Nanobody substitutions against a SocA domain antitoxin protein

The starting design was a 119-residue nanobody (VHH) modelled against a type II toxin-antitoxin system antitoxin SocA domain-containing protein from Mesomycoplasma lagogenitalium. All structures and binding outcomes here were computed rather than measured.

Target sequence, possibly a single domain: MNKFKPISALLFFETFLKYCNLKKFKDWNLLTWQQKMLFFTHWAVLKKFDISLFKEEFKAFYFGTNILEVFWKQKYTVFKSEDIEKTTESKIKRELSDKFNIEDKIIDYILSVWNKLGNLTREELVILAHQLNSWKDIYDENSVGKTITNNKMKEDNLDILEKYLDIK

Starting nanobody: QVQLVESGGGLVQAGGSLRLSCAASGYIPSDIAYGWYRQAPGKERELVAGIDGSGSDPYYADSVKGRFTISRDNAKNTVYLQMNSLKPEDTAVYYCAAHYLANYALDYWGQGTQVTVSS

Predicted complex (target, then binder):
Amino acid sequence: MNKFKPISALLFFETFLKYCNLKKFKDWNLLTWQQKMLFFTHWAVLKKFDISLFKEEFKAFYFGTNILEVFWKQKYTVFKSEDIEKTTESKIKRELSDKFNIEDKIIDYILSVWNKLGNLTREELVILAHQLNSWKDIYDENSVGKTITNNKMKEDNLDILEKYLDIK
Amino acid sequence: QVQLVESGGGLVQAGGSLRLSCAASGYIPSDIAYGWYRQAPGKERELVAGIDGSGSDPYYADSVKGRFTISRDNAKNTVYLQMNSLKPEDTAVYYCAAHYLANYALDYWGQGTQVTVSS
Repeated sequence: MNKFKPISALLFFETFLKYCNLKKFKDWNLLTWQQKMLFFTHWAVLKKFDISLFKEEFKAFYFGTNILEVFWKQKYTVFKSEDIEKTTESKIKRELSDKFNIEDKIIDYILSVWNKLGNLTREELVILAHQLNSWKDIYDENSVGKTITNNKMKEDNLDILEKYLDIK
Repeated sequence: QVQLVESGGGLVQAGGSLRLSCAASGYIPSDIAYGWYRQAPGKERELVAGIDGSGSDPYYADSVKGRFTISRDNAKNTVYLQMNSLKPEDTAVYYCAAHYLANYALDYWGQGTQVTVSS
């Protein structure tokens, strides 16, 4: 079995946006919503499979966790929504498998996470992130942007969320 | 309200250097990031460099990597763009912007400062 190597969250996000019908989600175009979905995707895969999905670091800010590389891309590159319509889950799975060498079971789980959390608003996702000890222990209003490590995420214990995401 | 005032632009020969400054004033939230943008005549505004409150992970556009350095002085609420090895293609109006890292905040923009690089 091939050992998984962490992937670019930026490339994943661009690929996922291109092929996922995100317009069905109320807050799909909001930067905070997008950042939280990336975080919870990484967090859930880490908790379920003990796999570090993204190679970028998650930083702790007041409204939760951010990947700064994605933030600057979000600000600079206008999201091109015209190419993401009419895409199926089969197409998304093929693109992710081919581009990032991700096993189908992990891809299926990622899609499950997005379907389960995608209907939450940005406010609800922020509230959820704020309940995690990994954010609470690291966030410092006097020194914002400290890194939340995979080890801190593994120590998180939020029973309701973990049951909802089929981790427990 | 954040107010932003750029300075340091001017005319410079190719290969030269300039240092742009952006002084921020007013209410400055802790979750703020600063960006330098530029817009050449007839082109869209583009991000050149970005920096957050930590200062540890600045972002650079590929066209300026290795030549430009963004930095900030938190005591002065000032952001700098050191521009070295300037090329005529760097000619543009340079804008400082303040971004809240949470998506709810308004972006704030300076008036811009002209940089002209002669061949």

Numbering runs sequentially along each chain, not by an antibody scheme. The nanobody sat on a largely aromatic surface. Its Asp31, Leu101 and Ala102 covered the target loop from Phe61 to Phe63, while its Ala33, Tyr59, His99 and framework residues Glu46 and Leu47 lay along the target helix bearing Phe71, Trp72, Lys75 and Tyr76. Binder Asp57 and Asp107 formed salt bridges with target Lys59 and Lys75, respectively.

The first variant carried Asp57Asn in CDR2, where the aspartate paired with target Lys59 but also lay near target Glu57. This binder was predicted to be a far stronger hit than the start and became the current lead. Asn57 hydrogen bonded to target Lys59 and the Gly145 backbone and rested against Leu68. Binder Asp31 and Ser54 also gained hydrogen bonds to the target backbone. The neutral amide probably relieved charge repulsion while preserving polar contact.

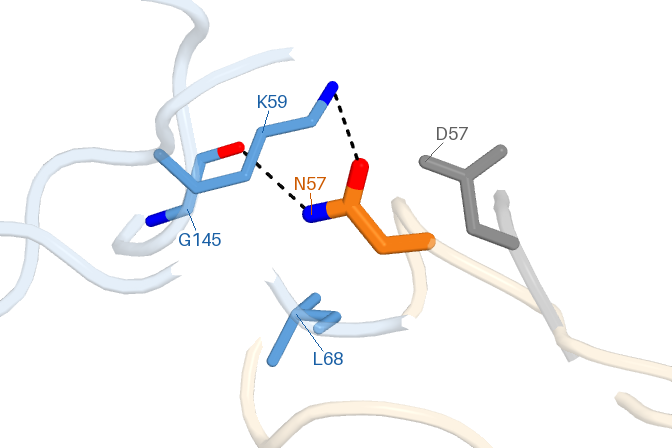
Asp57Asn with target Lys59, Leu68 and Gly145; in close-ups the old side chain is gray, the new one orange and target residues blue. Here and below, any dashes link polar atoms that lie close in one sampled model; some don't hold up in repeat predictions, and the text doesn't count them.

Ser30Thr, Gly50Asp and Asp107Pro came together. Ser30 had grazed target Tyr62, Tyr139 and Val144, Gly50 had grazed Trp72, and Asp107 had paired with Lys75. The predicted change in binding was a large decrease. The variant could not be placed reliably. A lost salt bridge, a proline constraining CDR3 or a charge beside target Trp72 could each have contributed.

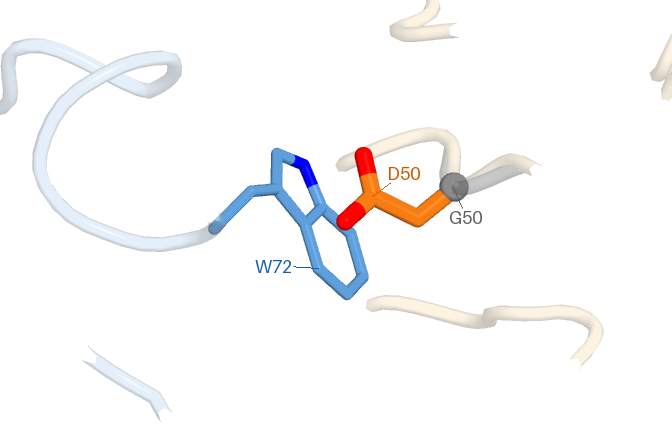
Gly50Asp near target Trp72, with the variant laid onto the earlier design's pose.

Leu101Phe, Tyr104Leu and Asp107Glu all fell in CDR3. Leu101 had contacted target Phe61, Leu68 and Phe71, Tyr104 had met target Leu31, Phe71 and Lys75, and Asp107 had paired with that lysine. My read on the prediction was a probable loss in affinity against the lead. Phe101 and Glu107 kept their predecessors' partners, but Leu104 lost target Lys75, and binder Ala102 lost its backbone hydrogen bond to target Thr32. The loop may have shifted, though no single substitution could be blamed.

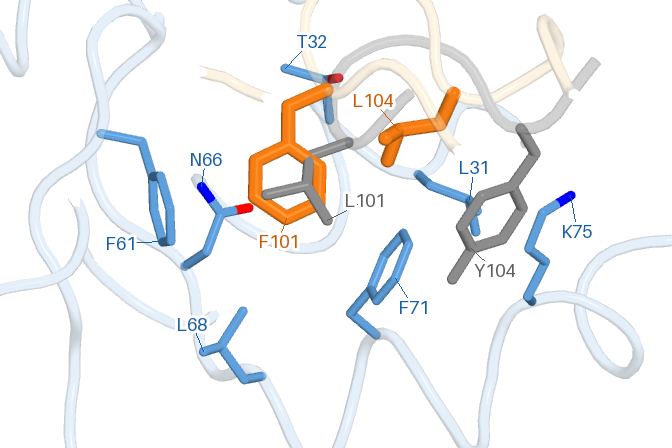
Leu101Phe and Tyr104Leu among target residues including Leu31, Phe61, Phe71 and Lys75.

Ala33Val enlarged a CDR1 side chain that rested on target Trp72. The resulting binder was predicted to be a comparable hit to the current lead and was not kept. Valine also reached target Phe71, while binder Ser54 lost its packing against target Val144, possibly an even trade.

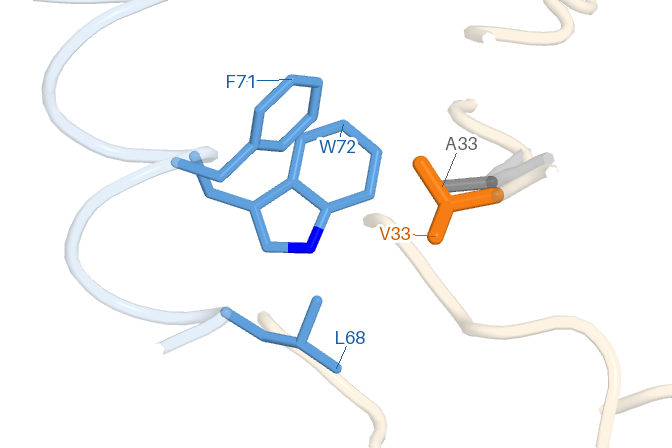
Ala33Val with target Leu68, Phe71 and Trp72.

His99Trp replaced a CDR3 histidine nestled among target Phe71, Trp72 and Lys75. Computed binding showed a large decrease. No dependable pose emerged, so I could only infer that the larger indole did not fit the space histidine had occupied.

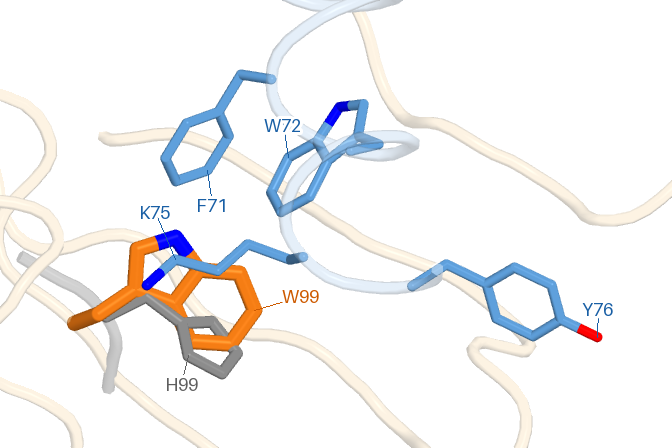
His99Trp with target Phe71, Trp72, Lys75 and Tyr76.

The next variant combined Asp52Pro, Leu101Val and Asp107Thr. Asp52 in CDR2 had lain against target Phe61, Leu101 against Phe61, Leu68 and Phe71, and Asp107 against Lys75. I read the prediction as a probable large loss in affinity. The complex had no trustworthy arrangement, leaving the proline, the shorter hydrophobic side chain and the missing charge all as possible causes.

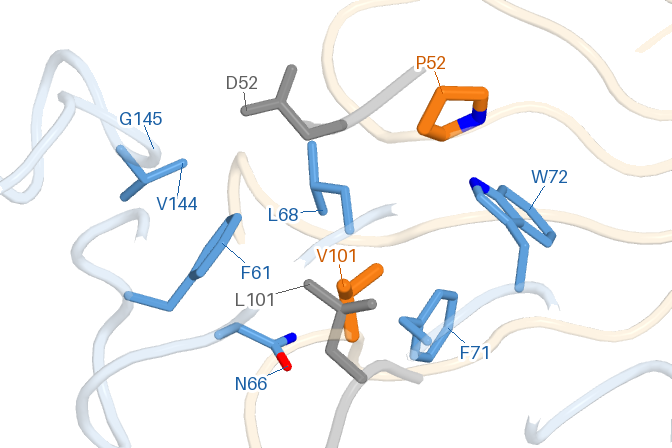
Leu101Val and Asp52Pro among target residues including Phe61, Leu68, Phe71 and Trp72.

Tyr100Ser removed a CDR3 ring that leaned on target Phe63. This binder was modelled as a comparable hit, and the lead stayed unchanged. Serine only brushed target Phe71, suggesting that the ring's contact had contributed little.

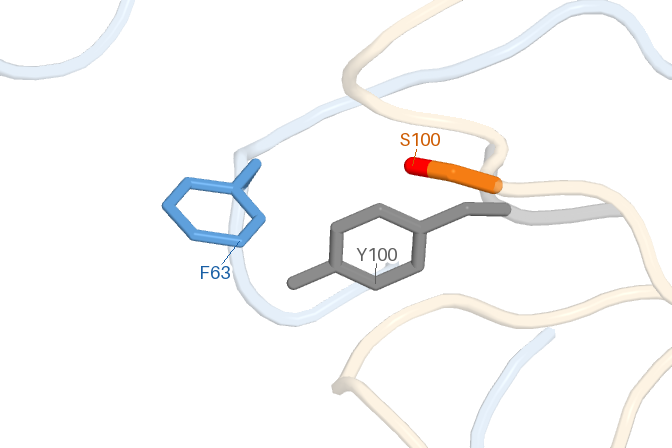
Tyr100Ser with target Phe63.

Leu101Gln put an amide where leucine had met target Phe61, Leu68 and Phe71. The expected effect on binding was a large decrease. Glutamine still reached both phenylalanines but lost Leu68, and binder Asp31 came away from target Phe61 and Tyr62. A polar group was probably costly in this hydrophobic patch and may have unsettled CDR1 as well.

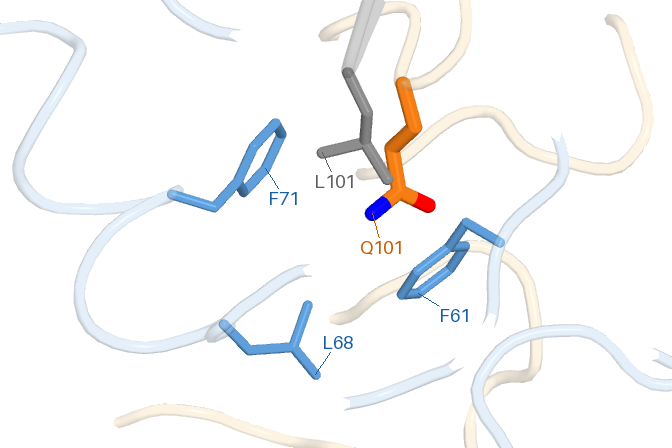
Leu101Gln with target Phe61, Leu68 and Phe71.

Ala102Glu changed a CDR3 residue that touched target Phe63 and hydrogen bonded through its backbone to target Thr32. My read was a probable gain in predicted affinity, and the current lead now carried Asp57Asn and Ala102Glu. Glutamate kept those interactions and also packed against Thr32. No salt bridge appeared, so its longer reach may have mattered more than its charge.

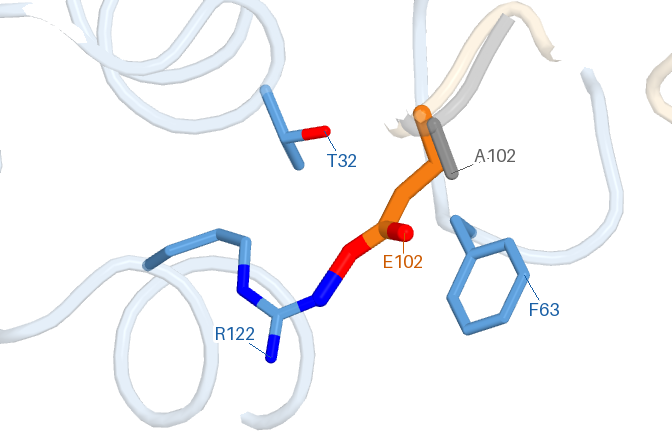
Ala102Glu with target Thr32, Phe63 and Arg122.

Tyr100Asp was made in this lead, where the tyrosine only skimmed target Phe71. The binder was predicted to be a weaker hit. Aspartate found no lasting partner, and binder Tyr104 lost contact with target Phe71. Since serine had been tolerated in the earlier lead, the added charge, perhaps through its nearness to binder Glu102, seemed a likelier cause than loss of the ring.

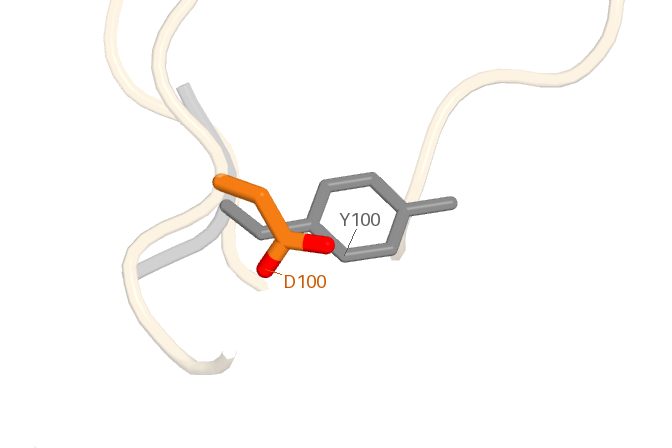
Tyr100Asp, with no target residue close enough to be drawn.

Tyr34Trp, Leu101Phe and Asp107Trp were introduced together. Tyr34 in CDR1 had lightly touched target Trp72, Leu101 had sat against Phe61 and Phe71, and Asp107 had paired with Lys75. The computed change in binding was a large decrease. Trp34 remained peripheral, Phe101 added target Leu68, and Trp107 lay on target Tyr76 with the salt bridge gone. Binder Tyr59 gained a hydrogen bond to target Lys73, but binder Leu47, Asn57 and Tyr104 each lost packing. The extra aromatic bulk apparently did not repay these losses, though the substitutions could not be separated.

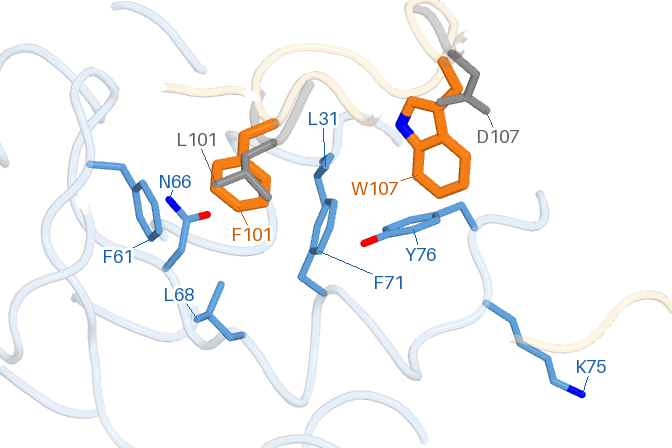
Leu101Phe and Asp107Trp among target residues including Phe61, Phe71, Lys75 and Tyr76.

Ala33Val was tried again, now alongside Glu102, with the alanine still resting on target Trp72. I read this as probably no real difference in predicted affinity, and the lead stood. Valine again reached target Phe71, and binder Glu102 gained a hydrogen bond to target Thr32, but the added contacts brought no evident benefit.

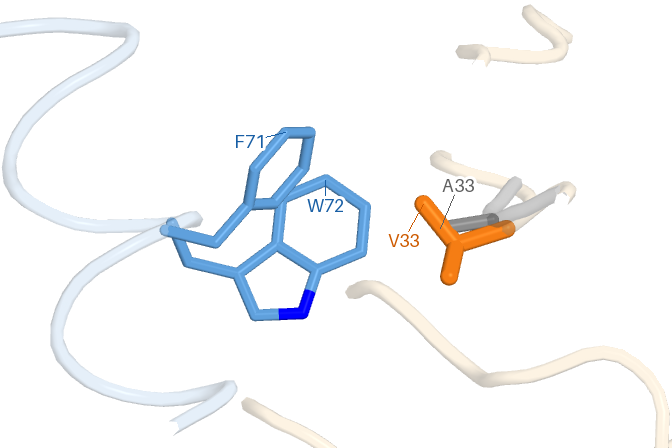
Ala33Val with target Phe71 and Trp72.

Asp31Leu replaced the CDR1 aspartate that lay along target Phe61, Tyr62 and Phe63 and hydrogen bonded to the backbone of Tyr62 and Phe63. This binder was predicted to be a far weaker hit than the current lead. Leucine kept only a glancing contact with Phe61. Binder Ser30 and Ile32 picked up contacts, while Ser54 and Asn57 lost some. Despite its rings, this target loop seemed to need a polar partner for its backbone.

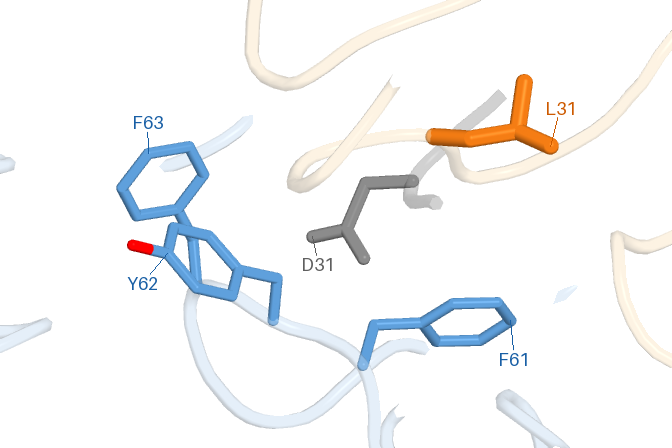
Asp31Leu with target Phe61, Tyr62 and Phe63.

Asp31Asn put a neutral residue of similar shape against the same target loop. Predicted binding showed a large decrease. Asparagine merely grazed target Val144, and although binder Glu102 gained a hydrogen bond to the target Phe63 backbone, binder Ser54 and Tyr104 lost packing. Polarity alone was apparently insufficient, probably because a carboxylate accepts hydrogen bonds from backbone amides especially well.

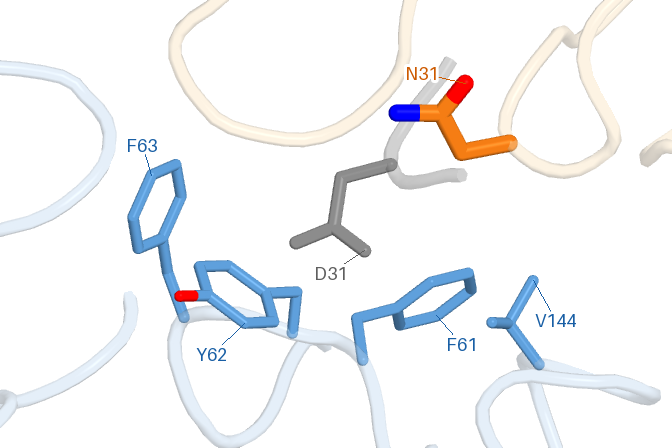
Asp31Asn with target Phe61, Tyr62, Phe63 and Val144.

Ser30Arg, Ala33Val and Ser56Ile spanned CDR1 and CDR2. Ser30 had skimmed target Tyr62, Tyr139 and Val144, Ala33 had met Trp72, and Ser56 had lacked a consistent partner. My read was a probable gain in modelled affinity, and all three entered the current lead. Arg30 lay against target Tyr62, Val33 against Phe71 and Trp72, and Ile56 against Gly145 and Lys146. Ala33Val alone had been neutral, so the gain probably involved the longer side chains at 30, 56 or both.

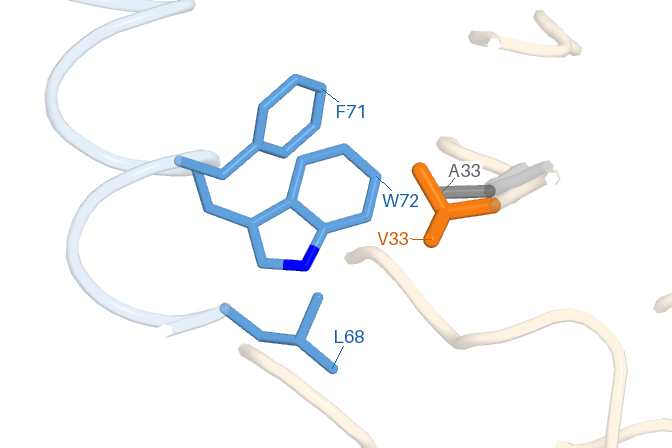
Ala33Val with target Leu68, Phe71 and Trp72.

Leu101Ile moved the branch point of the side chain touching target Phe61 and Phe71. The binder was predicted to be a weaker hit than the current lead. Isoleucine kept both rings and added target Asn66, and binder Glu102 gained hydrogen bonds to target Thr32 and Asn66, but binder Asp31 lost its packing against target Phe63. Shape at position 101 may have mattered more than the added contacts.

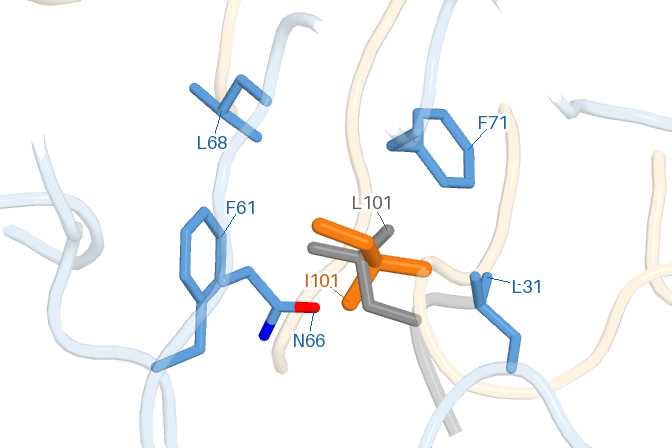
Leu101Ile with target Leu31, Phe61, Asn66, Leu68 and Phe71.

The best design overall carried Ser30Arg, Ala33Val, Ser56Ile, Asp57Asn and Ala102Glu. It was predicted to bind far better than the start, with a confidently modelled interface.

Final nanobody: QVQLVESGGGLVQAGGSLRLSCAASGYIPRDIVYGWYRQAPGKERELVAGIDGSGINPYYADSVKGRFTISRDNAKNTVYLQMNSLKPEDTAVYYCAAHYLENYALDYWGQGTQVTVSS

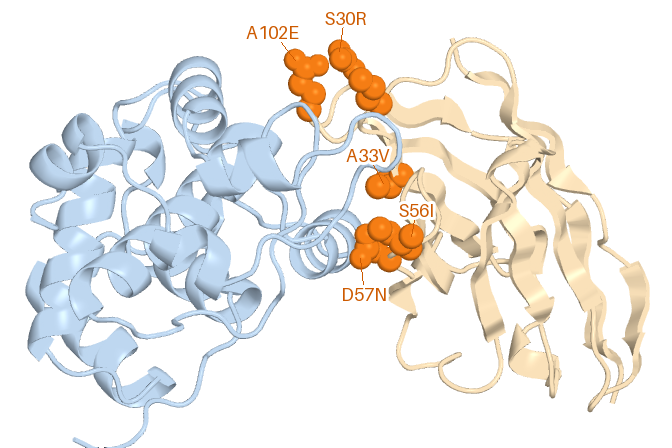
The whole final complex, with the target pale blue, the binder pale orange and side chains that differ from the start as orange spheres.

Against this target, the predictions favored a binder built around Asp31 for the backbone of the target's aromatic loop, His99 against its helix, and Leu101 against target Phe61 and Phe71. An acidic residue at binder position 107, facing target Lys75, also looked worth keeping, although it was never changed alone. Gains came around that core, from neutral Asn57 near target Glu57 and Lys59, from Glu102 against target Thr32, and from Arg30, Val33 and Ile56 as a group. Binder position 33 accepted alanine or valine, and position 100 tolerated serine but not aspartate. The predictions argued against removing the carboxylate at 31, putting tryptophan at 99, or making 101 polar or beta-branched, and favored extending the edges of the interface while leaving its center intact.